A minibinder against a bacterial Mrr domain protein

The surface this binder covers is a patch of helices and neighbouring loops, part hydrophobic and part charged, on a bacterial protein containing a type IV restriction endonuclease Mrr domain. The binder is a 79-residue chain that lays two loop-linked helices across it. All structures and effects on binding described here are computed, not measured.

Target sequence: MEKNDFTEKMRQWLESFFKRKLASTHTVLEVLAPTSSLAKLNNEHIKGLQNYSSWDFKPDVFGIIQDKTTKHKEVVLLNRSTSALSLKEIGEINCYARLTKSTLVFLASTRGLSSEVNILLLDDDIRKRILQLNGGGEITIFAWDEKSDSINQNSIVPFNKKDFLLN

Starting binder sequence: MSEDDDEKEEKEILEGMLRAFLEFLKFFDSISSSNSDSNDEEDDKKFMKKFKKFMKKMDKLWERLEEARKRREKKKKKK

Predicted structure:
């Protein structure tokens, strides 16, 4: 699958995920694939976020959701790869999440985790240190199965996110 | 160089990447635990500078890893 096609597939998946899991509690303000760094996008919803002018980076997919009760706005991030995921991809999106204070963060690949990262993530302490975010969320990683056009259920890390993603 | 030396080089590079990743996260945690949560723009700019340095370091390590893997593949094909 071409990178641009996978980016749009992931944007659509994230939009569908919001409707399925979050629509009762949150309003979806944006789901887009940025064409430039977030600091340089001419987007009114992004310009309404605290510190956006310092976000000199471009996630593959970017969302903004707002809690219907508290009106709190939260950034949602998804990076995608057509290669096996390494520590570079995990570090990159971890940094994005910390800068935006996001707690809902996804990393998707058509080839899943590299073998070396799979081994590292077997260790509970290492997995928590590299996937956990300050706000109490975790990076959720999955492989996209191109043949079934869906998440590979057995690829989801951490495992306790399986029901959240699928149901 | 032996096949064992190539495997050690790849392992050392991967361990370096993990160490750089964890050191970067420790830096971020030290910043976020300070009184700067209420005034974030200058701290975010400092953090972005460190992130860009981290990404450059990861790019260099990735390039070295790819070079080491290519040397190992060439040795396998000659064998």

Each round changes the working design, meaning the best binder so far, and is compared with it.

Round 1 changes aspartate 29 to tyrosine, lysine 52 to arginine and phenylalanine 54 to asparagine. The first two original residues form salt bridges with the target's Arg98 and Asp56 respectively, and the third rests on its Gly91. How does the combination fare?

Result: Predicted affinity is lower, and the binder cannot be placed reliably, so the changes are dropped. Losing the charge at 29 or the ring at 54 could be responsible, but the effects cannot be separated.

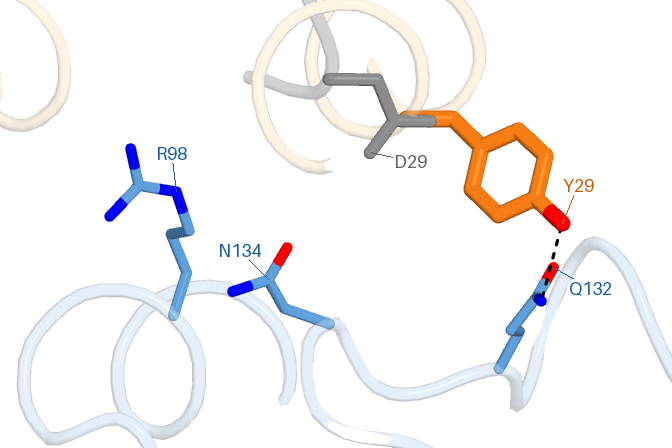
Aspartate 29 to tyrosine near the target's Arg98, Gln132 and Asn134, with the old side chain gray, the new one orange and target residues blue. Throughout, dashed lines are the polar contacts of just the one model drawn; the description keeps to bonds found in a majority of the models.

Round 2 changes aspartate 44 to glycine in the second helix. The aspartate hydrogen-bonds to the target's Asn51 and Ser54. What happens without a side chain here?

Result: The variant has lower predicted affinity and no dependable binding arrangement, and is discarded. Glycine offers no side-chain hydrogen bonds and tends to loosen helices; either could explain the loss.

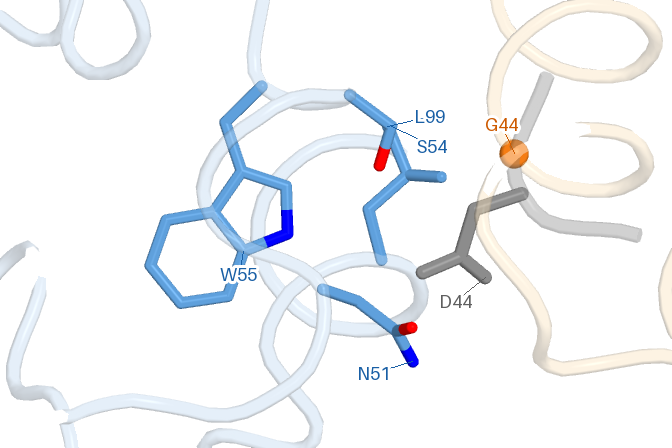
Aspartate 44 to glycine, with the target's Asn51, Ser54, Trp55 and Leu99.

Round 3 changes phenylalanine 51 to glutamate. The ring lies against the target's Glu92, Cys95 and Tyr96. What does an acid do in its place?

Result: Predicted affinity is higher, and Glu51 joins the working design. It still touches the target's Cys95 but sits near the like charge of Glu92, which should be unfavorable. The contacts do not explain the gain.

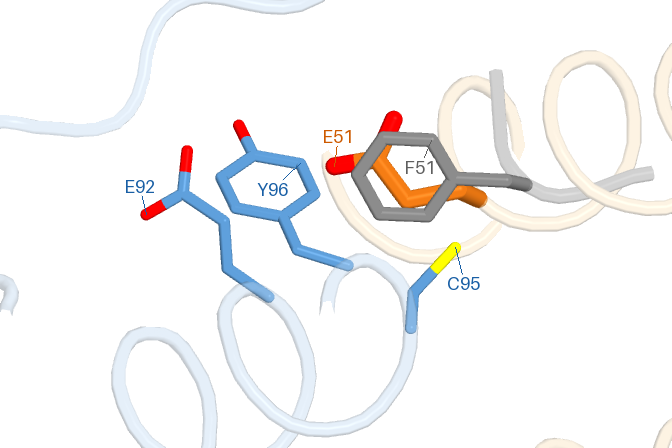
Phenylalanine 51 to glutamate, with the target's Glu92, Cys95 and Tyr96.

Round 4 changes tryptophan 62 to asparagine. In the working design, the tryptophan only grazes the target's Glu116. How does a small polar residue compare?

Result: Predicted affinity is much higher, and the change is kept. Asn62 hydrogen-bonds to the target's Ser86 and rests against Lys88. The binder's Leu14 and Met17 gain packing on the target's Leu87, and Met17 on Lys88 too, although contacts with its Ser54 and Phe57 are lost. A compact amide probably suits this polar spot and lets the helices settle differently.

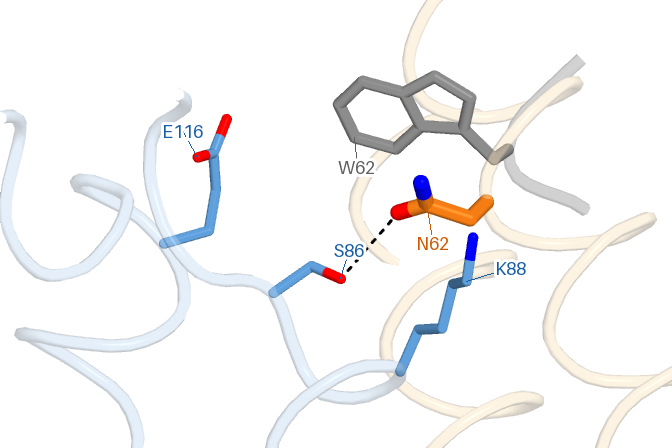
Tryptophan 62 to asparagine, with the target's Ser86, Lys88 and Glu116.

Round 5 changes methionine 17 to aspartate in the first helix. The methionine packs against the target's Leu87 and Lys88. Which way does the prediction move?

Result: The aspartate gives lower predicted affinity, so Met17 stays. Asp17 hardly reaches the target's Leu87, and packing shifts along the helix. A short, charged side chain is probably poor cover for a leucine, even with a lysine nearby.

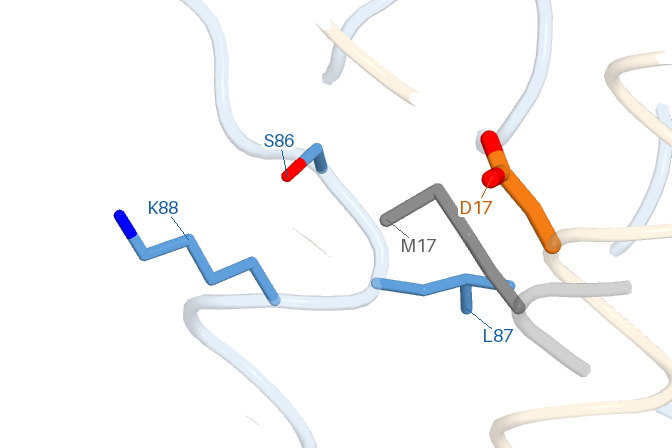
Methionine 17 to aspartate, with the target's Ser86, Leu87 and Lys88.

Round 6 changes glutamate 10 to methionine, leucine 18 to alanine and phenylalanine 47 to tyrosine. Glu10 sits near the like-charged Glu116 of the target, Leu18 touches its Ile126, and Phe47 its Cys95 and Leu99. What is the net effect?

Result: Predicted affinity is lower, and none is kept. Met10 and Ala18 only brush the target, while Tyr47 retains the target's Leu99 but not Cys95. Reduced packing may outweigh any relief from charge repulsion.

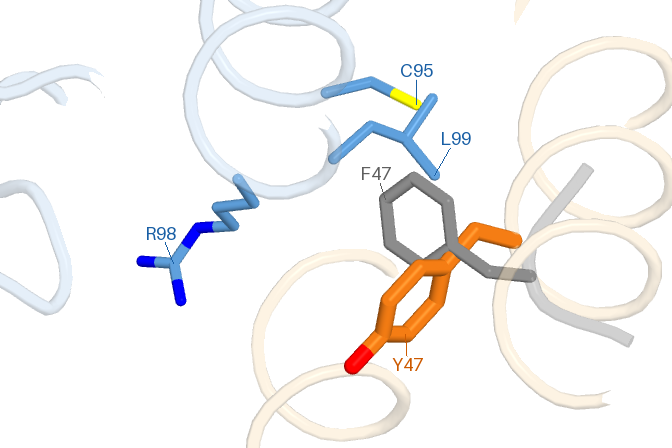
Phenylalanine 47 to tyrosine, with the target's Cys95, Arg98 and Leu99.

Round 7 changes arginine 69 to histidine. The arginine forms a salt bridge with the target's Glu116. How much does that pairing matter?

Result: Predicted affinity is about the same, and Arg69 remains. His69 makes no lasting contact with the target, suggesting that the bridge adds little, as is common where water competes for charges.

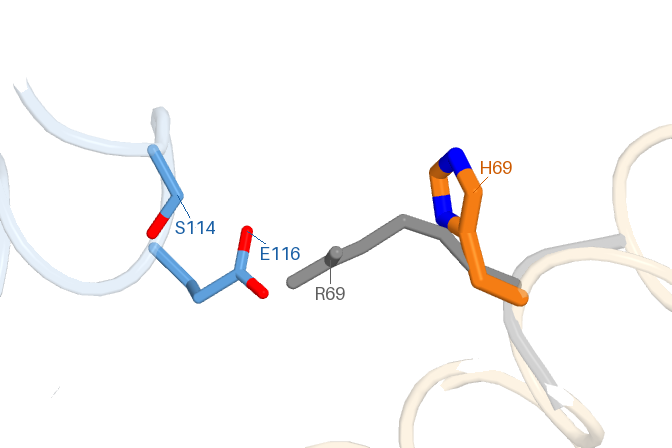
Arginine 69 to histidine, with the target's Ser114 and Glu116.

Round 8 changes leucine 25 to glutamine, glutamate 51 to glutamine and methionine 55 to isoleucine. Leu25 touches the target's Arg98, Glu51 its Cys95, and Met55 its Lys88 and Glu92. How does this set compare?

Result: With lower predicted affinity, it is set aside. Gln25 hydrogen-bonds to the backbone of the target's Arg129, and the other two keep their partners. The binder's Leu14, Met17 and Phe21 each lose some packing, which may outweigh contacts regained by its second helix.

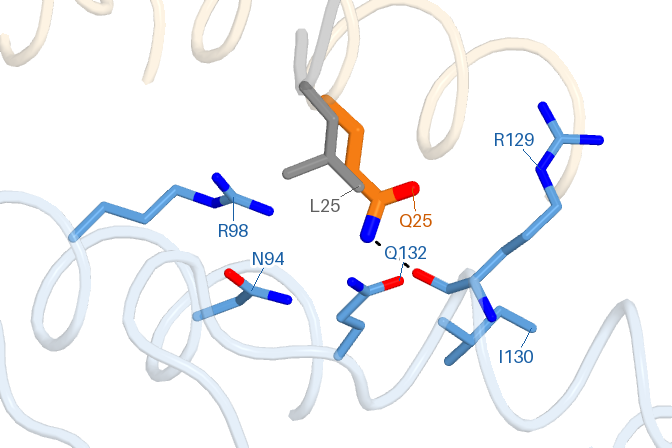
Leucine 25 to glutamine, with the target's Asn94, Arg98, Arg129, Ile130 and Gln132.

Round 9 changes leucine 14 to threonine. The leucine lies against the target's Leu87 and Glu116. What does a smaller, more polar residue do?

Result: There is little difference in predicted affinity, and Leu14 stays. Thr14 keeps the target's Glu116 and trades Leu87 for Leu120, so one contact may offset the other.

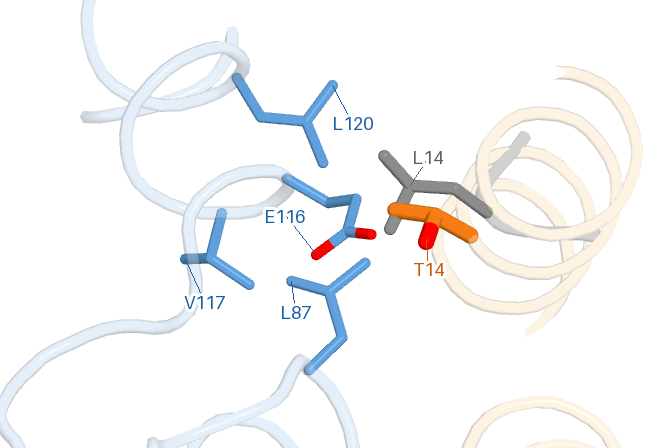
Leucine 14 to threonine, with the target's Leu87, Glu116, Val117 and Leu120.

Round 10 changes glutamate 10 to aspartate, phenylalanine 21 to tryptophan and phenylalanine 47 to glutamine. Glu10 is near the target's Glu116, Phe21 nestles among its Ile90, Gly91, Asn94 and Ile130, and Phe47 covers its Cys95 and Leu99. How does the binder respond?

Result: Predicted affinity is much lower, no trustworthy pose emerges, and the changes are dropped. Tryptophan may overfill the site at 21, or glutamine may be too polar at 47; neither is tested alone.

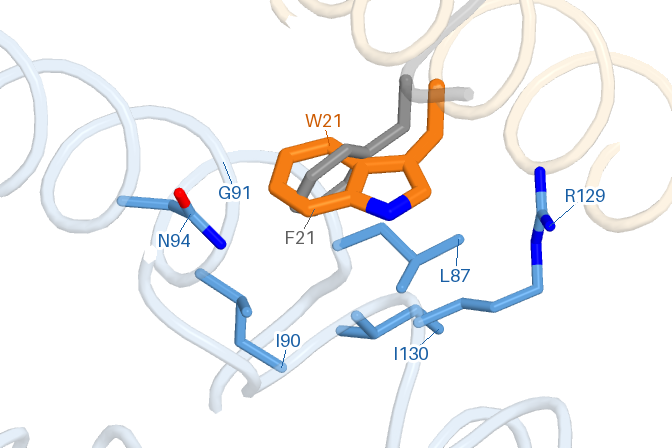
Phenylalanine 21 to tryptophan, with target residues including Ile90, Gly91, Asn94 and Ile130.

Round 11 changes leucine 18 to lysine, asparagine 39 to histidine and methionine 48 to leucine. Leu18 touches the target's Ile126, the loop residue Asn39 has no steady partner, and Met48 meets the target's Asp56 and Leu99. What follows?

Result: Predicted affinity is higher, and all three are carried forward. Lys18 rests on the target's Leu120, the backbone of His39 hydrogen-bonds to its Asn51, and Leu48 adds its Phe57 to the existing partners. The binder's Phe21, Phe24 and Phe28 gain packing as Leu14 and Met17 lose some. A snugger fit is plausible, but the credit is shared.

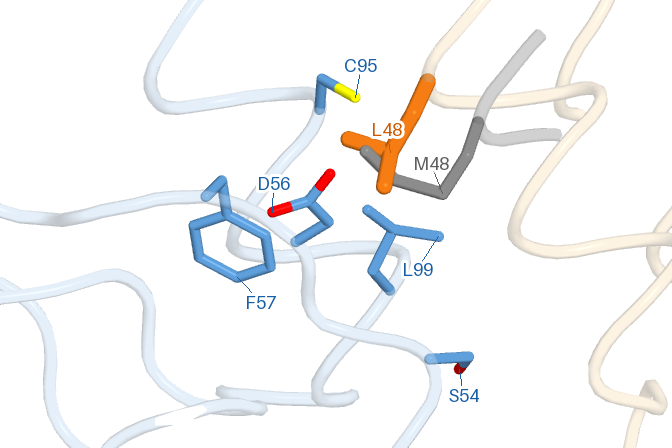
Methionine 48 to leucine, with target residues including Asp56, Phe57 and Leu99.

Round 12 changes leucine 25 to methionine, phenylalanine 28 to leucine and phenylalanine 47 to methionine. Leu25 now only skims the target's Asn94, Arg98 and Arg129, Phe28 lies on its Cys95 and Arg98, and Phe47 on its Leu99. How do these hydrophobic exchanges fare?

Result: The trio has higher predicted affinity and enters the working design. Met25 packs on the target's Asn94, Leu28 keeps the old ring's partners, and Met47 reaches both Arg98 and Leu99 of the target, while Lys18 leaves its Leu120. Flexible chains may together follow this helix surface better than rigid rings.

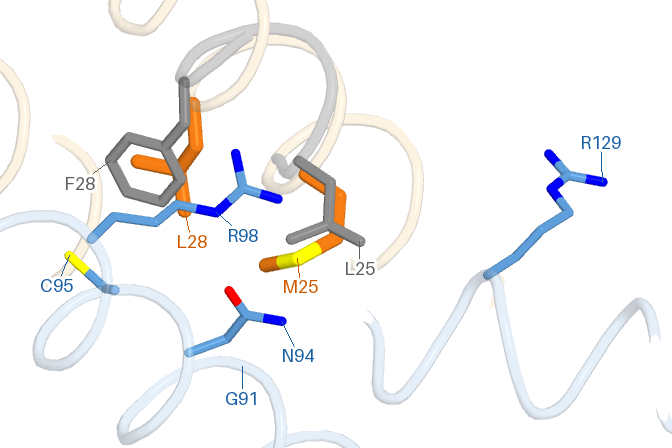
Leucine 25 to methionine and phenylalanine 28 to leucine, with target residues including Asn94, Cys95 and Arg98.

Round 13 changes aspartate 44 to asparagine, aspartate 59 to threonine and arginine 69 to tryptophan. Asp44 hydrogen-bonds to the target's Ser54 and touches its Leu99; the others form salt bridges with its Lys88 and Glu116 respectively. What does removing these charges do?

Result: Predicted affinity barely moves, and the working design stands. Asn44 preserves the aspartate's contacts, Thr59 hydrogen-bonds to the target's Lys88, and Trp69 finds no steady partner. Neutral polar groups appear sufficient at 44 and 59.

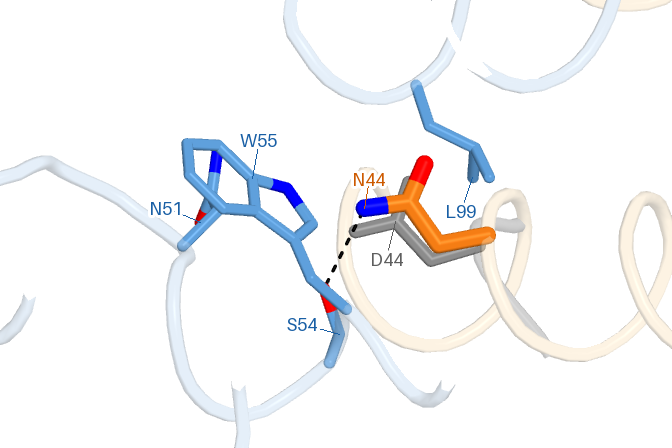
Aspartate 44 to asparagine, with the target's Asn51, Ser54, Trp55 and Leu99.

Round 14 changes methionine 47 to tryptophan. The methionine spans the target's Arg98 and Leu99. What does a large ring do here?

Result: Tryptophan gives lower predicted affinity, so Met47 is retained. Trp47 touches the target's Leu99 but loses Arg98, and new contacts by the binder's Leu28 and Glu51 do not compensate. The ring may be too bulky and rigid to fit against both.

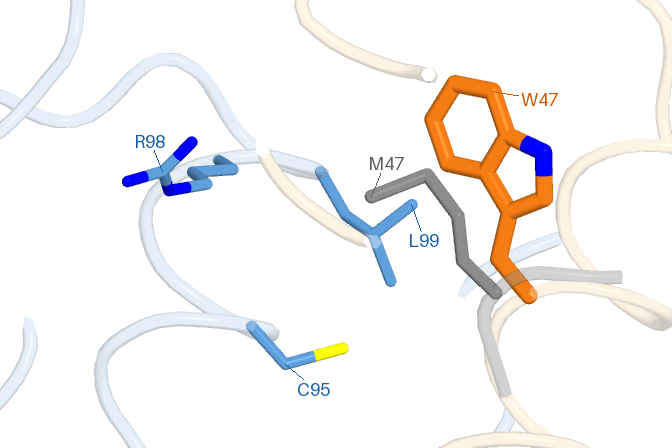
Methionine 47 to tryptophan, with the target's Cys95, Arg98 and Leu99.

Round 15 changes glutamate 41 to asparagine, aspartate 44 to asparagine and methionine 55 to glycine. Glu41 and Asp44 hydrogen-bond to the target's Ser53 and Ser54 respectively, and Met55 lies on its Lys88 and Glu92. Where does this leave the binder?

Result: Predicted affinity is essentially level, and the set is not adopted. Both asparagines hydrogen-bond to the target's Ser54, while Gly55 scarcely meets its Lys88. New packing by the binder's Leu48 and Glu51 may make up for the missing methionine.

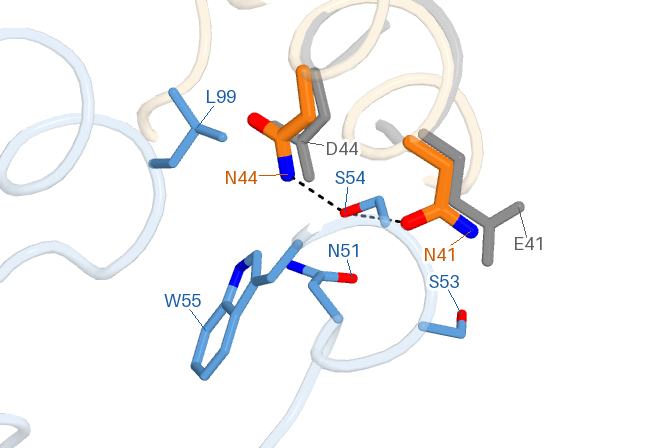
Aspartate 44 to asparagine and glutamate 41 to asparagine, with target residues including Asn51, Ser53 and Ser54.

Round 16 changes arginine 69 to lysine. The arginine still pairs with the target's Glu116. Does the kind of positive charge matter?

Result: Predicted affinity is about unchanged, so Arg69 stays. Lys69 forms the same salt bridge. Since histidine fares similarly without it, this position seems to have little influence.

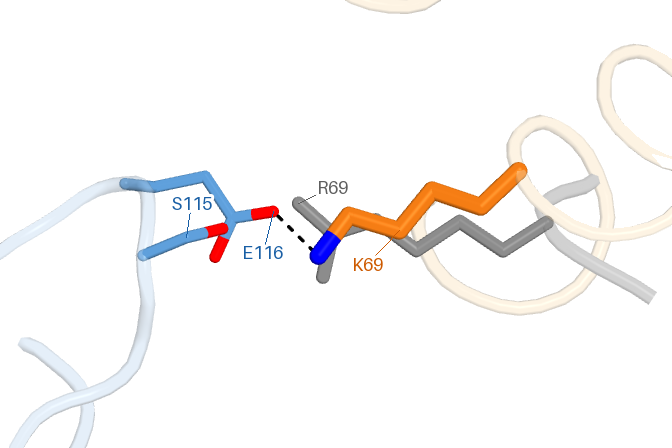
Arginine 69 to lysine, with the target's Ser115 and Glu116.

Round 17 changes aspartate 44 to asparagine, aspartate 59 to threonine and lysine 75 to valine. Asp44 contacts the target's Ser54 and Leu99, Asp59 pairs with its Lys88, and Lys75 has no stable contact. What is their combined effect?

Result: Predicted affinity is much the same, and the changes are not kept. Asn44 maintains the old contacts, Thr59 only grazes the target's Lys88, and Val75 stays clear of the interface. The salt bridge at 59 again looks dispensable.

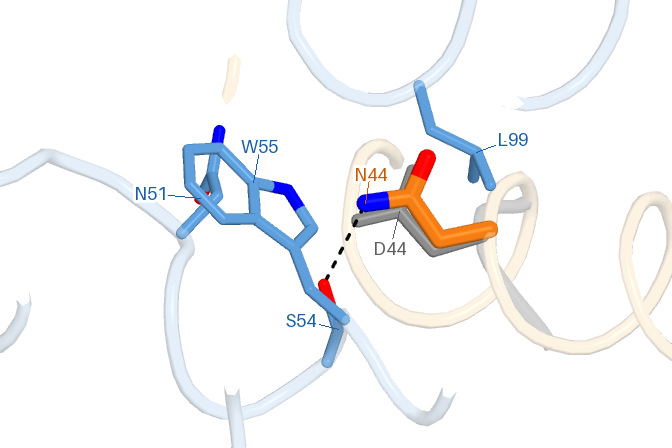
Aspartate 44 to asparagine, with the target's Asn51, Ser54, Trp55 and Leu99.

The best design overall comes from round 12. It carries Lys18, Met25, Leu28, His39, Met47, Leu48, Glu51 and Asn62, with a confidently modelled interface and much higher predicted affinity than the starting binder.

Final binder sequence: MSEDDDEKEEKEILEGMKRAFLEFMKFLDSISSSNSDSHDEEDDKKMLKKEKKFMKKMDKLNERLEEARKRREKKKKKK

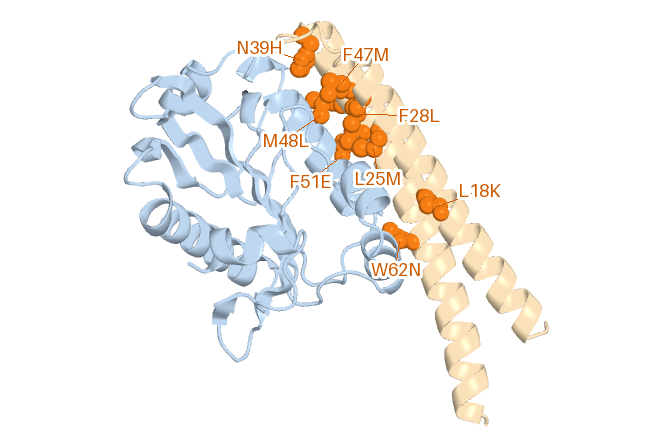
The whole final complex, with the target pale blue, the binder pale orange and side chains that differ from the start as orange spheres.

The predictions favor hydrophobic cover along the target's helix from Leu87 to Leu99. The binder supplies it with phenylalanines at 21, 24 and 54, methionines at 25, 47 and 58, and leucines at 28 and 48, the last also reaching the target's Phe57. Support for these comes mostly from modelled contacts and grouped changes. Glutamate is preferred to phenylalanine at binder position 51, for unclear reasons.

At the ends of this strip, the predictions favor small hydrogen-bonding side chains: asparagine at binder position 62 for the target's Ser86, and aspartate or asparagine at 44 for its Ser54. The salt bridges from binder positions 59 and 69 appear optional, while the one from Asp29 to the target's Arg98 is never tested alone. The predictions argue against glycine at binder position 44, aspartate at 17, and tryptophan at 47 or 62, and less certainly against tryptophan at 21.